# Designing a minibinder against an SRPBCC domain protein

The target is a ligand-binding SRPBCC domain-containing protein from the Terrabacteria group.

Target sequence: MMTVRRSSVFPASADEIFRRLQRLDTLQYIAAPLATFSPTGETPPDGELRWEAGKTFAFRLRLFGVIPLGDHVIRVLEFGDRPYAIFTRESNPSVPTWNHRIELSALDADRTRYTDDVEIGAGWKTPLIWLWAWFFYGHRQRKWIRILTRER

Starting binder sequence: DALEEFLEALENTLEQLAEEFEEEAEEIDDEEEKEEFKAEATPFLIPMAILMIAMFLVYVYEKKKKKQ

Backbone model:
């Protein structure tokens, strides 16, 4: 098991970031082009995912638009905002363990420290997957900052 | 086939990342800040290409192994 922990200061309130985490198009934007995904079942008609503790979601996941990772299953264990607690247990056929915590810590009314903390288990592949995740979450946080800056 | 699709995806991914970096740089008014952004963004492309190749090779290896 290896852990990736990446943090950035986002130019938005914690509440705004928490609200945007429910948007499918936001999550797809911040992952592209490194990872692309879509719901395996019914596409949400209003674009809201409705993350909720106790729910399980599944996405068809591809890396770089071409490497299929199969159905990526996300089991939501925590998703709340008083206090902020966002934690999921995720897996796909290629990566059995992907435990993802998002931390939101308000610095002031318009700035939040955002952290991705991911525990990764993929057997002999774990160091390679860990290295990709390091770059991926840096990319994802940079894309977050871009969308939060442009939509102010 | 799979290799040809991967090489196309490699090129498209790197081009899209480069375009995103250029668009972000154009949004920065301060020249010193713009140059710092470019210095951090440009080297990202080479390690990403290496990782894409490594992950593709692992994918091919595992796909071949699972056929057994």
């Amino acid at each position: 098991m290896m852990t990736v922990r990446r943090s950035s200061v986002f130019p938005a309130s914690a509440d705004e970031i928490f609200r945007r985490l429910q948007r499918l198009d936001t999550l797809q934007y911040i992952a592209a082009p490194l990872a692309t995904f879509s719901p395996t079942g019914e596409t949400p008609p209003d674009g809201e995912l409705r993350w909720e503790a106790g729910k399980t979601f599944a996405f068809r996941l591809r890396l770089f638009g071409v490497i299929p990772l199969g159905d990526h299953v996300i089991r939501v264990l925590e998703f709340g905002d008083r206090p902020y607690a966002i934690f999921t247990r995720e897996s796909n056929p290629s990566v059995p363990t992907w435990n993802h915590r998002i931390e939101l810590s308000a610095l002031d009314a318009d700035r939040t420290r955002y952290t991705d903390d991911v525990e990764i288990g993929a057997g002999w592949k774990t160091p390679l997957i860990w290295l990709w995740a390091w770059f991926f979450y840096g990319h994802r946080q940079r894309k977050w900052i871009r969308i939060l800056t442009r939509e102010r | 086939d799979a290799l040809e699709e991967f090489l196309e995806a490699l090129e498209n991914t790197l081009e899209q990342l480069a375009e995103e970096f250029e668009e972000e740089a154009e949004e920065i008014d301060d020249e010193e800040e713009k140059e710092e952004f470019k210095a951090e963004a440009t080297p990202f492309l080479i390690p990403m290409a290496i990782l894409m190749i490594a992950m593709f090779l692992v994918y091919v290896y595992e796909k071949k192994k699972k056929k057994q």

All structures and binding outcomes here are computational predictions, and none comes from an experiment.

## Design 1: T13S/F56E

With T13S/F56E, predicted affinity falls sharply relative to the starting binder, which remains the template, the best design so far. In the template, Thr13 rests against the target's Pro33 and Phe56 grazes its Ile67. The variant has no reliable bound structure. Losing a methyl group and putting a charge beside a hydrophobic residue could both contribute.

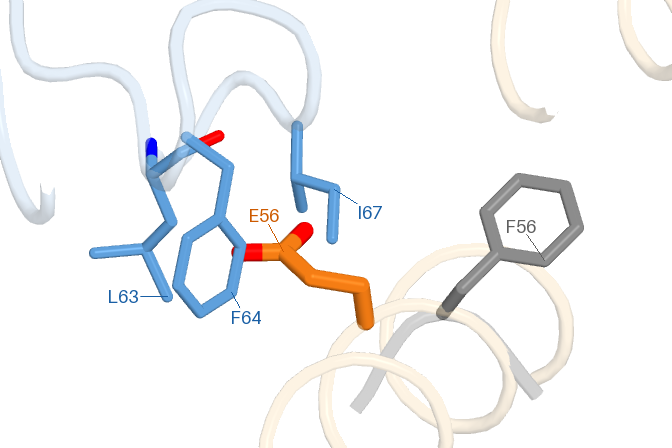
F56E overlaid on the template's pose near Leu63, Phe64 and Ile67, with the old side chain gray, the new one orange and target residues blue. These views use one predicted model apiece and draw its polar contacts as dashes; a bond that most other predictions lack is treated as absent in the text.

## Design 2: A9E/F56Q

A9E/F56Q is predicted to be strongly deleterious and is dropped. The binder's small Ala9 normally sits against the target's Val66, a poor neighbor for a carboxylate, while glutamine makes position 56 polar. Either could be responsible, but the complex is too uncertain to show new contacts.

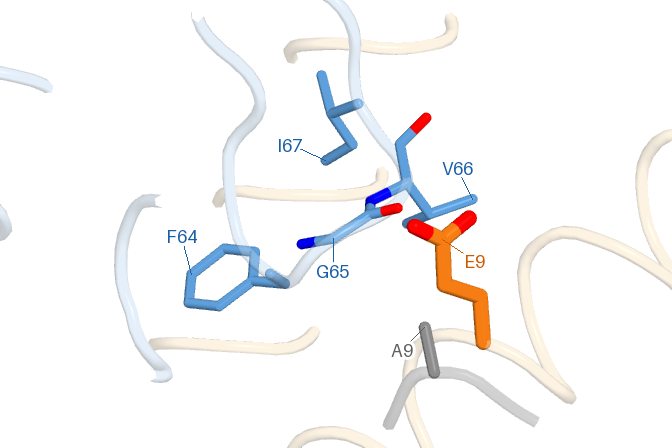
A9E overlaid on the template's pose, beside target residues Phe64 through Ile67.

## Design 3: F6W/P47Q

F6W/P47Q is predicted to be neutral, so the template stays. Binder Phe6 only brushes the target's Val66, and tryptophan adds an equally faint touch on Ile67. Gln47 lies more fully against the target's Phe135 than proline does, with no apparent net benefit.

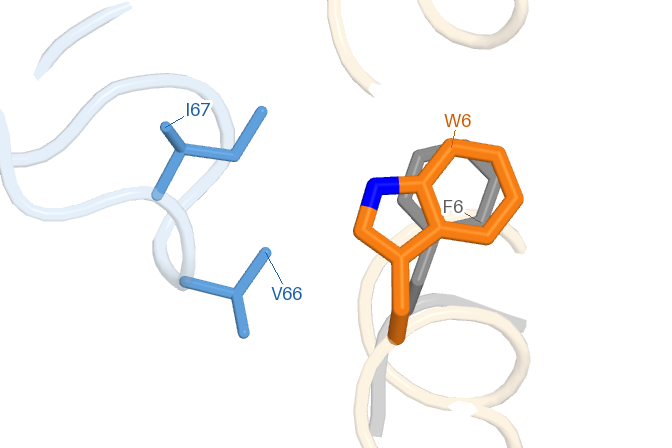
F6W with target residues Val66 and Ile67.

## Design 4: E20D/E23D/L51F

Predicted affinity falls steeply for E20D/E23D/L51F. The template's Glu20 and Glu23 form salt bridges with the target's Lys143 and Arg146, respectively, and its Leu51 nestles against Leu131 and Phe135. Aspartate keeps the charge but shortens the reach, and phenylalanine needs more room. With no dependable model of the complex, both explanations stay open.

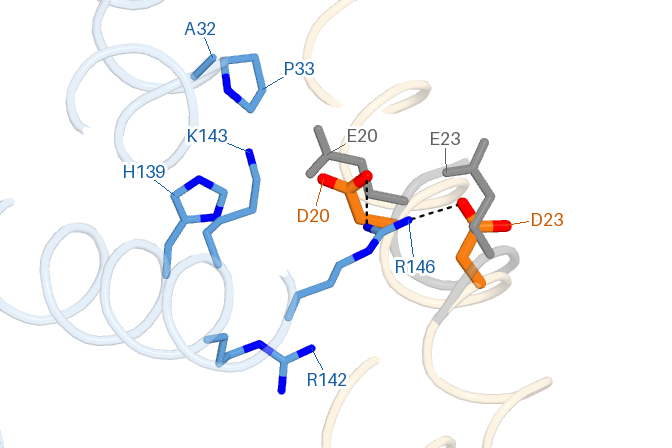
E20D and E23D near target residues Arg142, Lys143 and Arg146.

## Design 5: E20D/E27R

E20D/E27R is predicted to be deleterious. Binder Asp20 pairs with the target's Arg146 in place of Lys143, and binder Glu24 loses its contact with Arg146. Glu27 skims the target's Arg146 and Arg150, whereas Arg27 finds no stable partner. This basic patch probably suits long acidic side chains better than a shorter acid and an added positive charge.

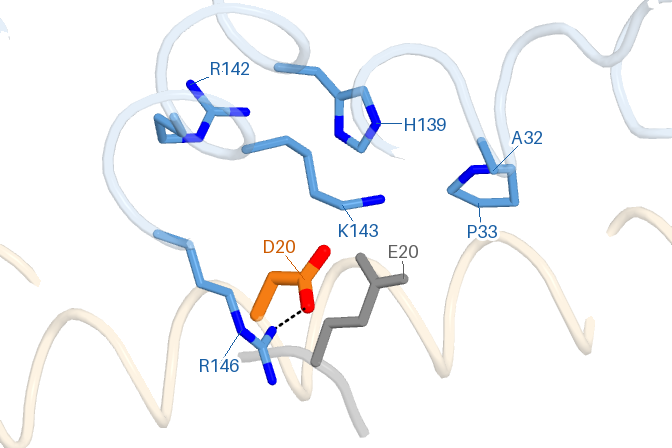
E20D with target residues His139, Arg142, Lys143 and Arg146.

## Design 6: E20S/E24Q/L51V

For E20S/E24Q/L51V, predicted affinity falls a long way, and the binder cannot be placed reliably. The substitutions neutralize Glu20 and Glu24, which face the target's Lys143 and Arg146. Valine also shortens the side chain that meets the target's Leu131 and Phe135, so charge pairing and hydrophobic packing may suffer together.

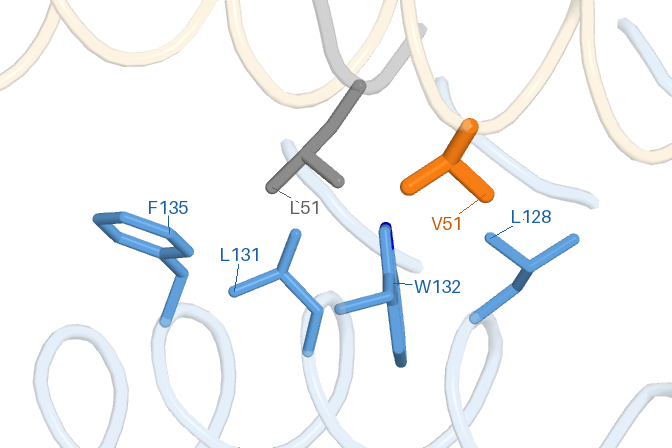
L51V among target residues Leu128, Leu131, Trp132 and Phe135.

## Design 7: A9V/E23V/Y61K

A9V/E23V/Y61K is predicted to be highly deleterious. It adds bulk beside the target's Val66, removes the acid paired with its Arg146, and replaces the ring lying against its Trp124. No trustworthy bound structure emerges to tell these effects apart.

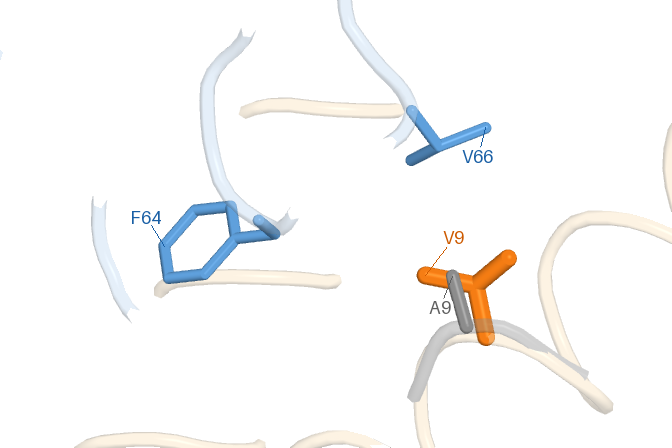
A9V beside target residues Phe64 and Val66.

## Design 8: F37Y/M55I

Predicted affinity rises with F37Y/M55I, and this design becomes the template. Binder Tyr37 reaches the target's Arg142, where phenylalanine had no lasting contact. Ile55 gives up methionine's contact with the target's Leu63 but keeps Phe64, Leu128 and Trp132. Its stiffer, branched side chain may fit this hydrophobic patch well.

Elsewhere, binder Glu20 gains a salt bridge to Arg142, Phe44 meets the target's His139, and Met48 meets its Trp132. The binder seems to settle more closely, though neither substitution can be credited alone.

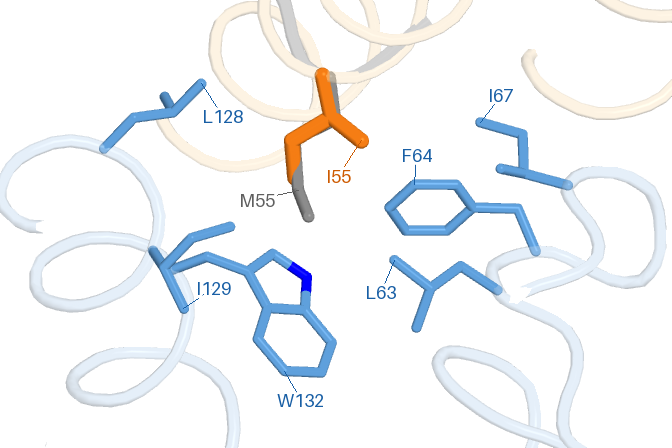
M55I among target residues Leu63, Phe64, Leu128 and Trp132.

## Design 9: E5V/F21L

E5V/F21L is predicted to be deleterious and is not kept. Binder positions 5 and 21 still touch the target's Val66 and Arg142, respectively, and Leu17 picks up the target's Leu34. However, binder Phe44 parts from His139, suggesting that the ring of Phe21 helps position its neighbors.

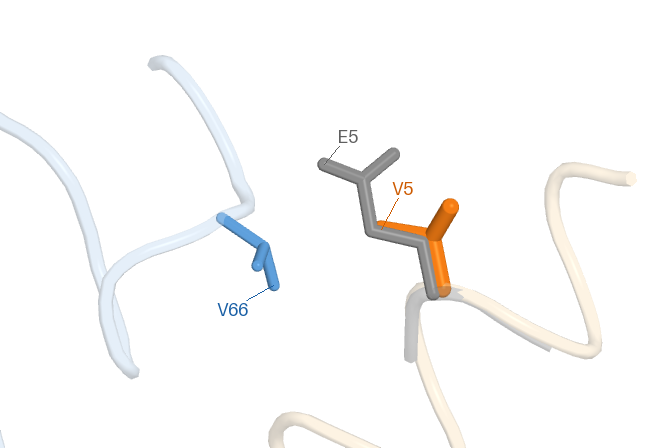
E5V next to the target's Val66.

## Design 10: E5T/N12R/T13V

E5T/N12R/T13V is predicted to be beneficial, and all three substitutions join the template. Binder Thr5 keeps the contact with the target's Val66. Asn12 had no steady partner, but the longer Arg12 donates a hydrogen bond to the backbone of the target's Phe64. Val13 trades threonine's hydroxyl for a methyl group and touches Phe64 as well as Pro33. The tighter hold around Phe64 is a plausible source of the gain.

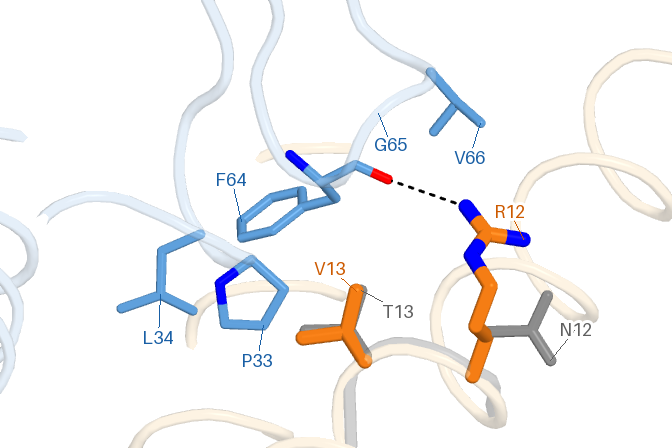
T13V and N12R with target residues Pro33, Leu34, Phe64 and Val66.

## Design 11: T5D/A9R/F21L

Predicted affinity falls sharply with T5D/A9R/F21L. Binder Asp5 loses the target's Val66, although Arg9 still touches it and Leu21 still meets Arg142. Binder Phe6, Leu10 and Leu51 gain hydrophobic contacts, but Arg12's hydrogen bond disappears, as do the contacts of Phe44 with the target's His139 and Met48 with its Trp132. The binder appears to shift, and the new packing does not compensate.

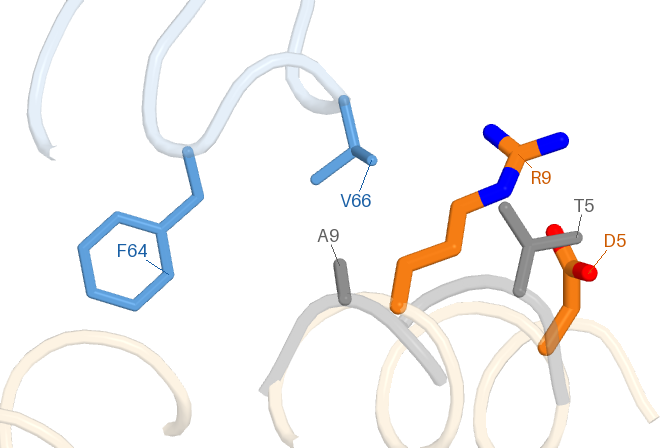
A9R and T5D near target residues Phe64 and Val66.

## Design 12: Q16W/Y37Q/M52F

Q16W/Y37Q/M52F is predicted to be severely deleterious. In the template, Gln16 lies against the target's Pro33, Met52 lies against its Phe64, and Tyr37 now only grazes its Arg142. Rigid rings may crowd sites that flexible side chains fill comfortably, but the modelled complex is too uncertain to confirm this.

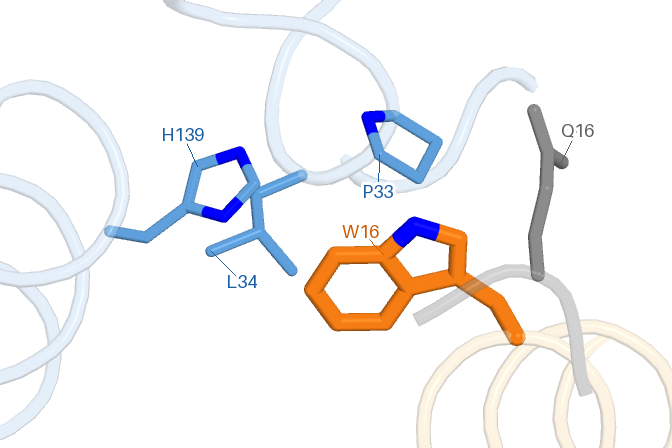
Q16W near target residues Pro33, Leu34 and His139.

## Design 13: E20R/F56T

With E20R/F56T, predicted affinity falls far below the template's, and no credible binding mode remains. Arginine reverses the charge facing the target's Lys143, probably turning attraction into repulsion. Threonine removes the ring that, in this template, sits firmly against the target's Ile67.

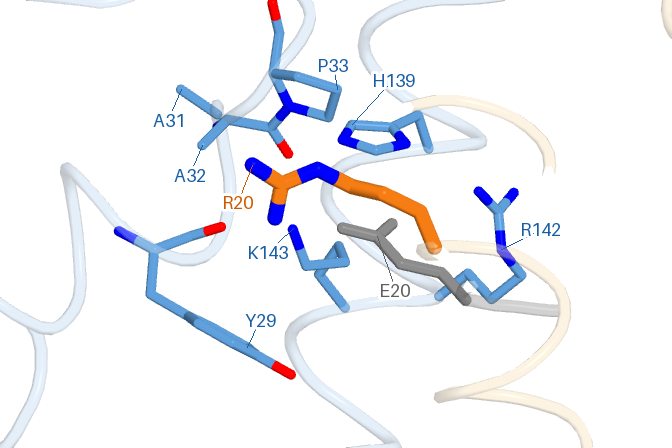
E20R overlaid on the template's pose near target residues Pro33, His139, Arg142 and Lys143.

## Design 14: E24D/F44W

E24D/F44W is predicted to be deleterious. The template's Glu24 forms salt bridges with both Arg142 and Arg146 of the target, while the shorter Asp24 holds only Arg146. Binder Trp44 keeps the target's Phe135 and His139 and extends to Arg142, and Glu20 gains contact with Arg146. These additions may be worth less than the lost salt bridge.

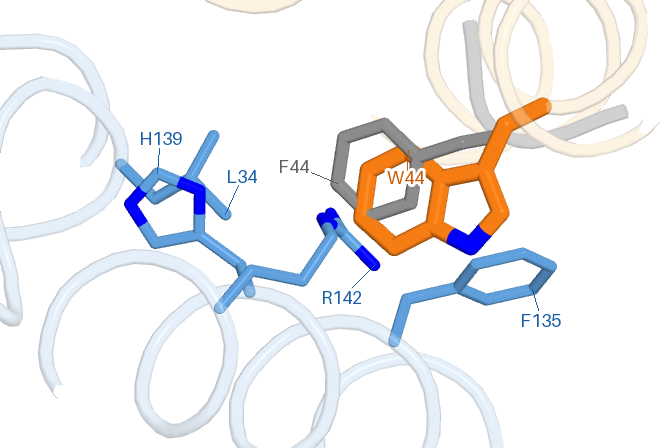
F44W with target residues Leu34, Phe135, His139 and Arg142.

## Design 15: E27R/Y37E/F56Y

Predicted affinity falls steeply for E27R/Y37E/F56Y. Local changes are modest: binder Arg27 brushes the target's Arg146, Glu37 loses tyrosine's faint touch on Arg142, and Tyr56 stays against Ile67. Binder Glu20 gains a backbone hydrogen bond with Arg146, but Thr5 leaves Val66, Arg12 releases Phe64, and Glu24 loses its bridge to Arg142. These scattered losses may account for the size of the drop.

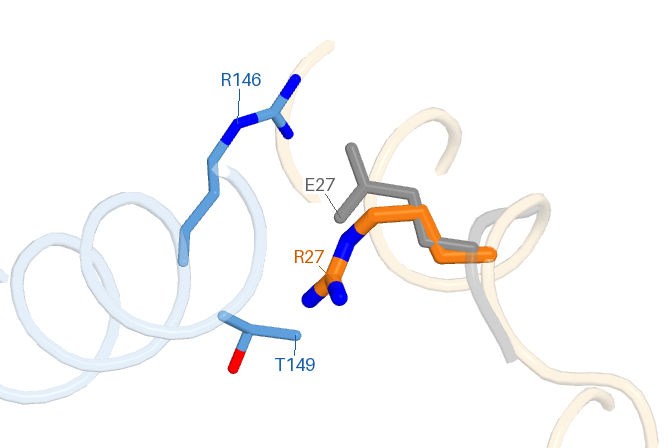
E27R near target residues Arg146 and Thr149.

## Design 16: A9M/F56L/Y61L

A9M/F56L/Y61L is predicted to be strongly deleterious. Binder Met9 and Leu56 still meet the target's Val66 and Ile67, but Leu61 loses the contact tyrosine makes with its Trp124. Binder Thr5 again leaves Val66, and Arg12 loses its hydrogen bond. The same losses accompanied arginine at position 9, so a long side chain there may push the first helix away.

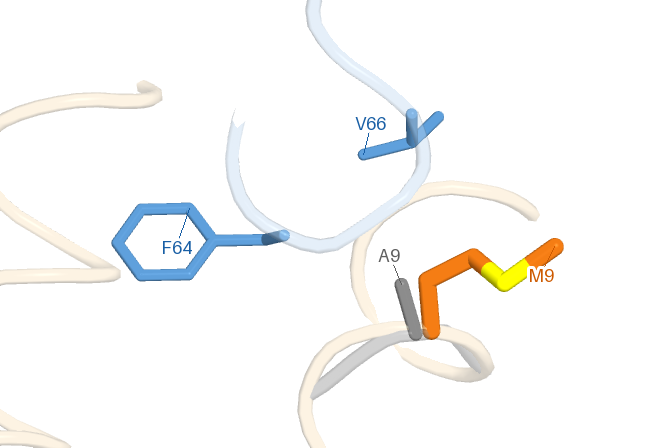
A9M beside target residues Phe64 and Val66.

## Design 17: F21L/E24D

With F21L/E24D, predicted affinity falls. Both binder positions let go of the target's Arg142, although Asp24 keeps its salt bridge to Arg146. Binder Glu20 gains packing and a backbone hydrogen bond with Arg146, while Phe44 loses the target's His139. Holding Arg146 more closely does not seem to make up for a looser grip on Arg142.

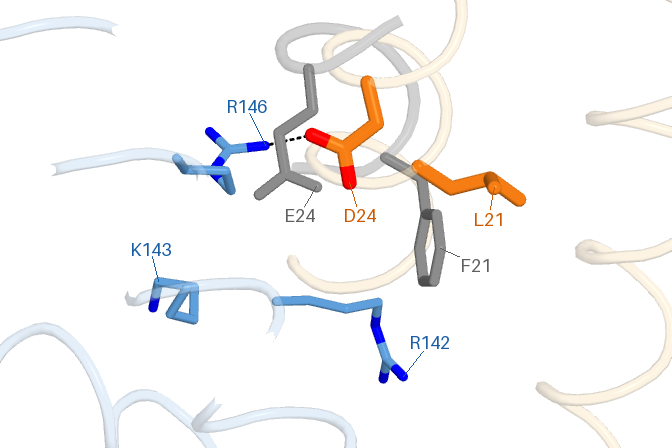
E24D and F21L with target residues Arg142, Lys143 and Arg146.

## Design 18: F21L/E24F

F21L/E24F is predicted to be highly deleterious. Binder Leu21 again misses the target's Arg142, and Phe24 lies against Arg146 but cannot form salt bridges. Arg12's hydrogen bond and Phe44's contact with the target's His139 are also lost. This design differs from the previous one only at position 24, so the deeper fall points to the value of an acid there.

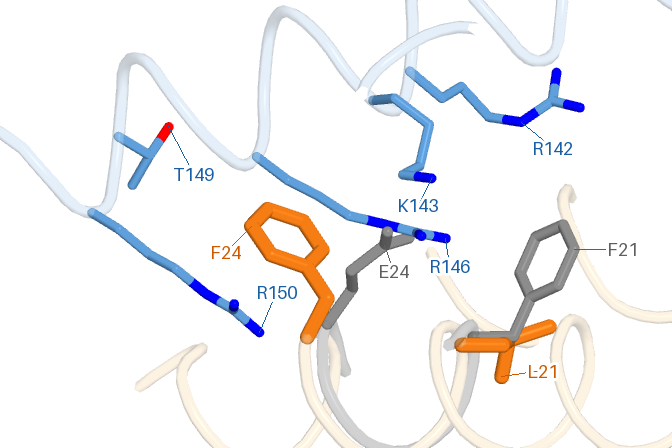
E24F and F21L near target residues Arg142, Lys143, Arg146 and Arg150.

## Design 19: K38R/P43D

Predicted affinity rises with K38R/P43D, and both substitutions are kept. Neither lysine nor arginine at binder position 38 holds a contact with the target, and Asp43 grazes its Phe135 just as proline does. The contacts do not explain the gain. Removing a proline might steady the binder's second helix, but that is conjecture.

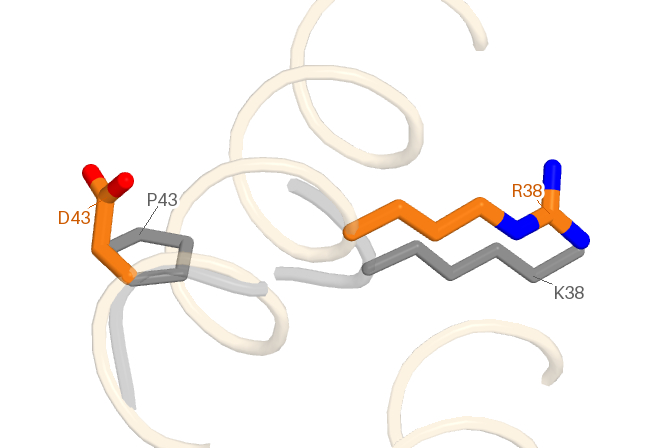
P43D and K38R, with no target residue close enough to be drawn.

## What the predictions favor against this target

Design 19 is the best overall, carrying E5T/N12R/T13V/F37Y/K38R/P43D/M55I. Its predicted affinity is far above the starting binder's, and its interface is modelled with confidence.

Final binder sequence: DALETFLEALERVLEQLAEEFEEEAEEIDDEEEKEEYRAEATDFLIPMAILMIAIFLVYVYEKKKKKQ

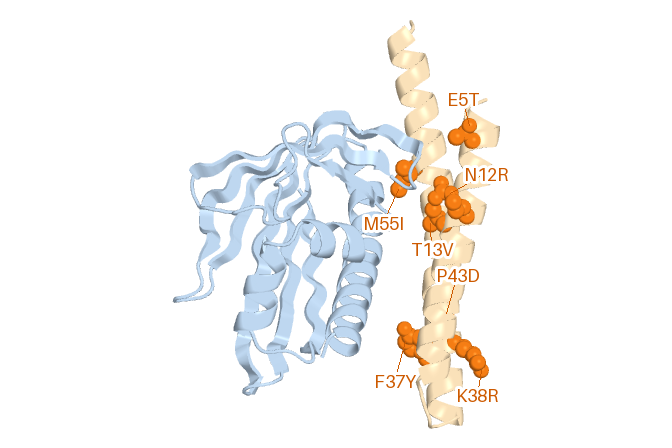
The whole final complex, with the target pale blue, the binder pale orange and side chains that differ from the start as orange spheres.

The predictions favor a two-helix binder that covers a hydrophobic surface and offers acids to the basic patch beside it. Since substitutions always came in groups, most preferences for single positions are inferences.

On the first helix, compact side chains suit the target's loop around Phe64 and the neighboring Val66. Binder Thr5 and Ala9 meet Val66, Val13 spans Pro33 and Phe64, and Arg12 reaches the Phe64 backbone. Gln16 and Leu17 complete the cover over Pro33. Further along, the predictions favor glutamates at binder positions 20, 23 and 24, long enough to pair with the target's Arg142, Lys143, Arg146 and Arg150, with the ring of Phe21 against Arg142.

The second helix needs mainly hydrophobic side chains. Binder Phe44, Pro47 and Leu51 cover the target's Phe135, while Met48, Met52, Ala54 and Ile55 fill the surface formed by its Leu34, Phe64, Leu128 and Trp132. Binder Phe56 and Tyr59 lie against the target's Ile67, and Val58 and Tyr61 against its Trp124. Binder Glu62 adds a salt bridge to the target's Lys125.

The predictions argue against enlarging the binder's Ala9, shortening or neutralizing its key glutamates, and placing arginine at positions 20 or 27, opposite the basic patch. They also favor keeping Phe21, Leu51, Phe56 and Tyr61, since every design that replaced one of them fared worse. New contacts did not help when they came at the cost of the hold on the target's Phe64 or Arg142.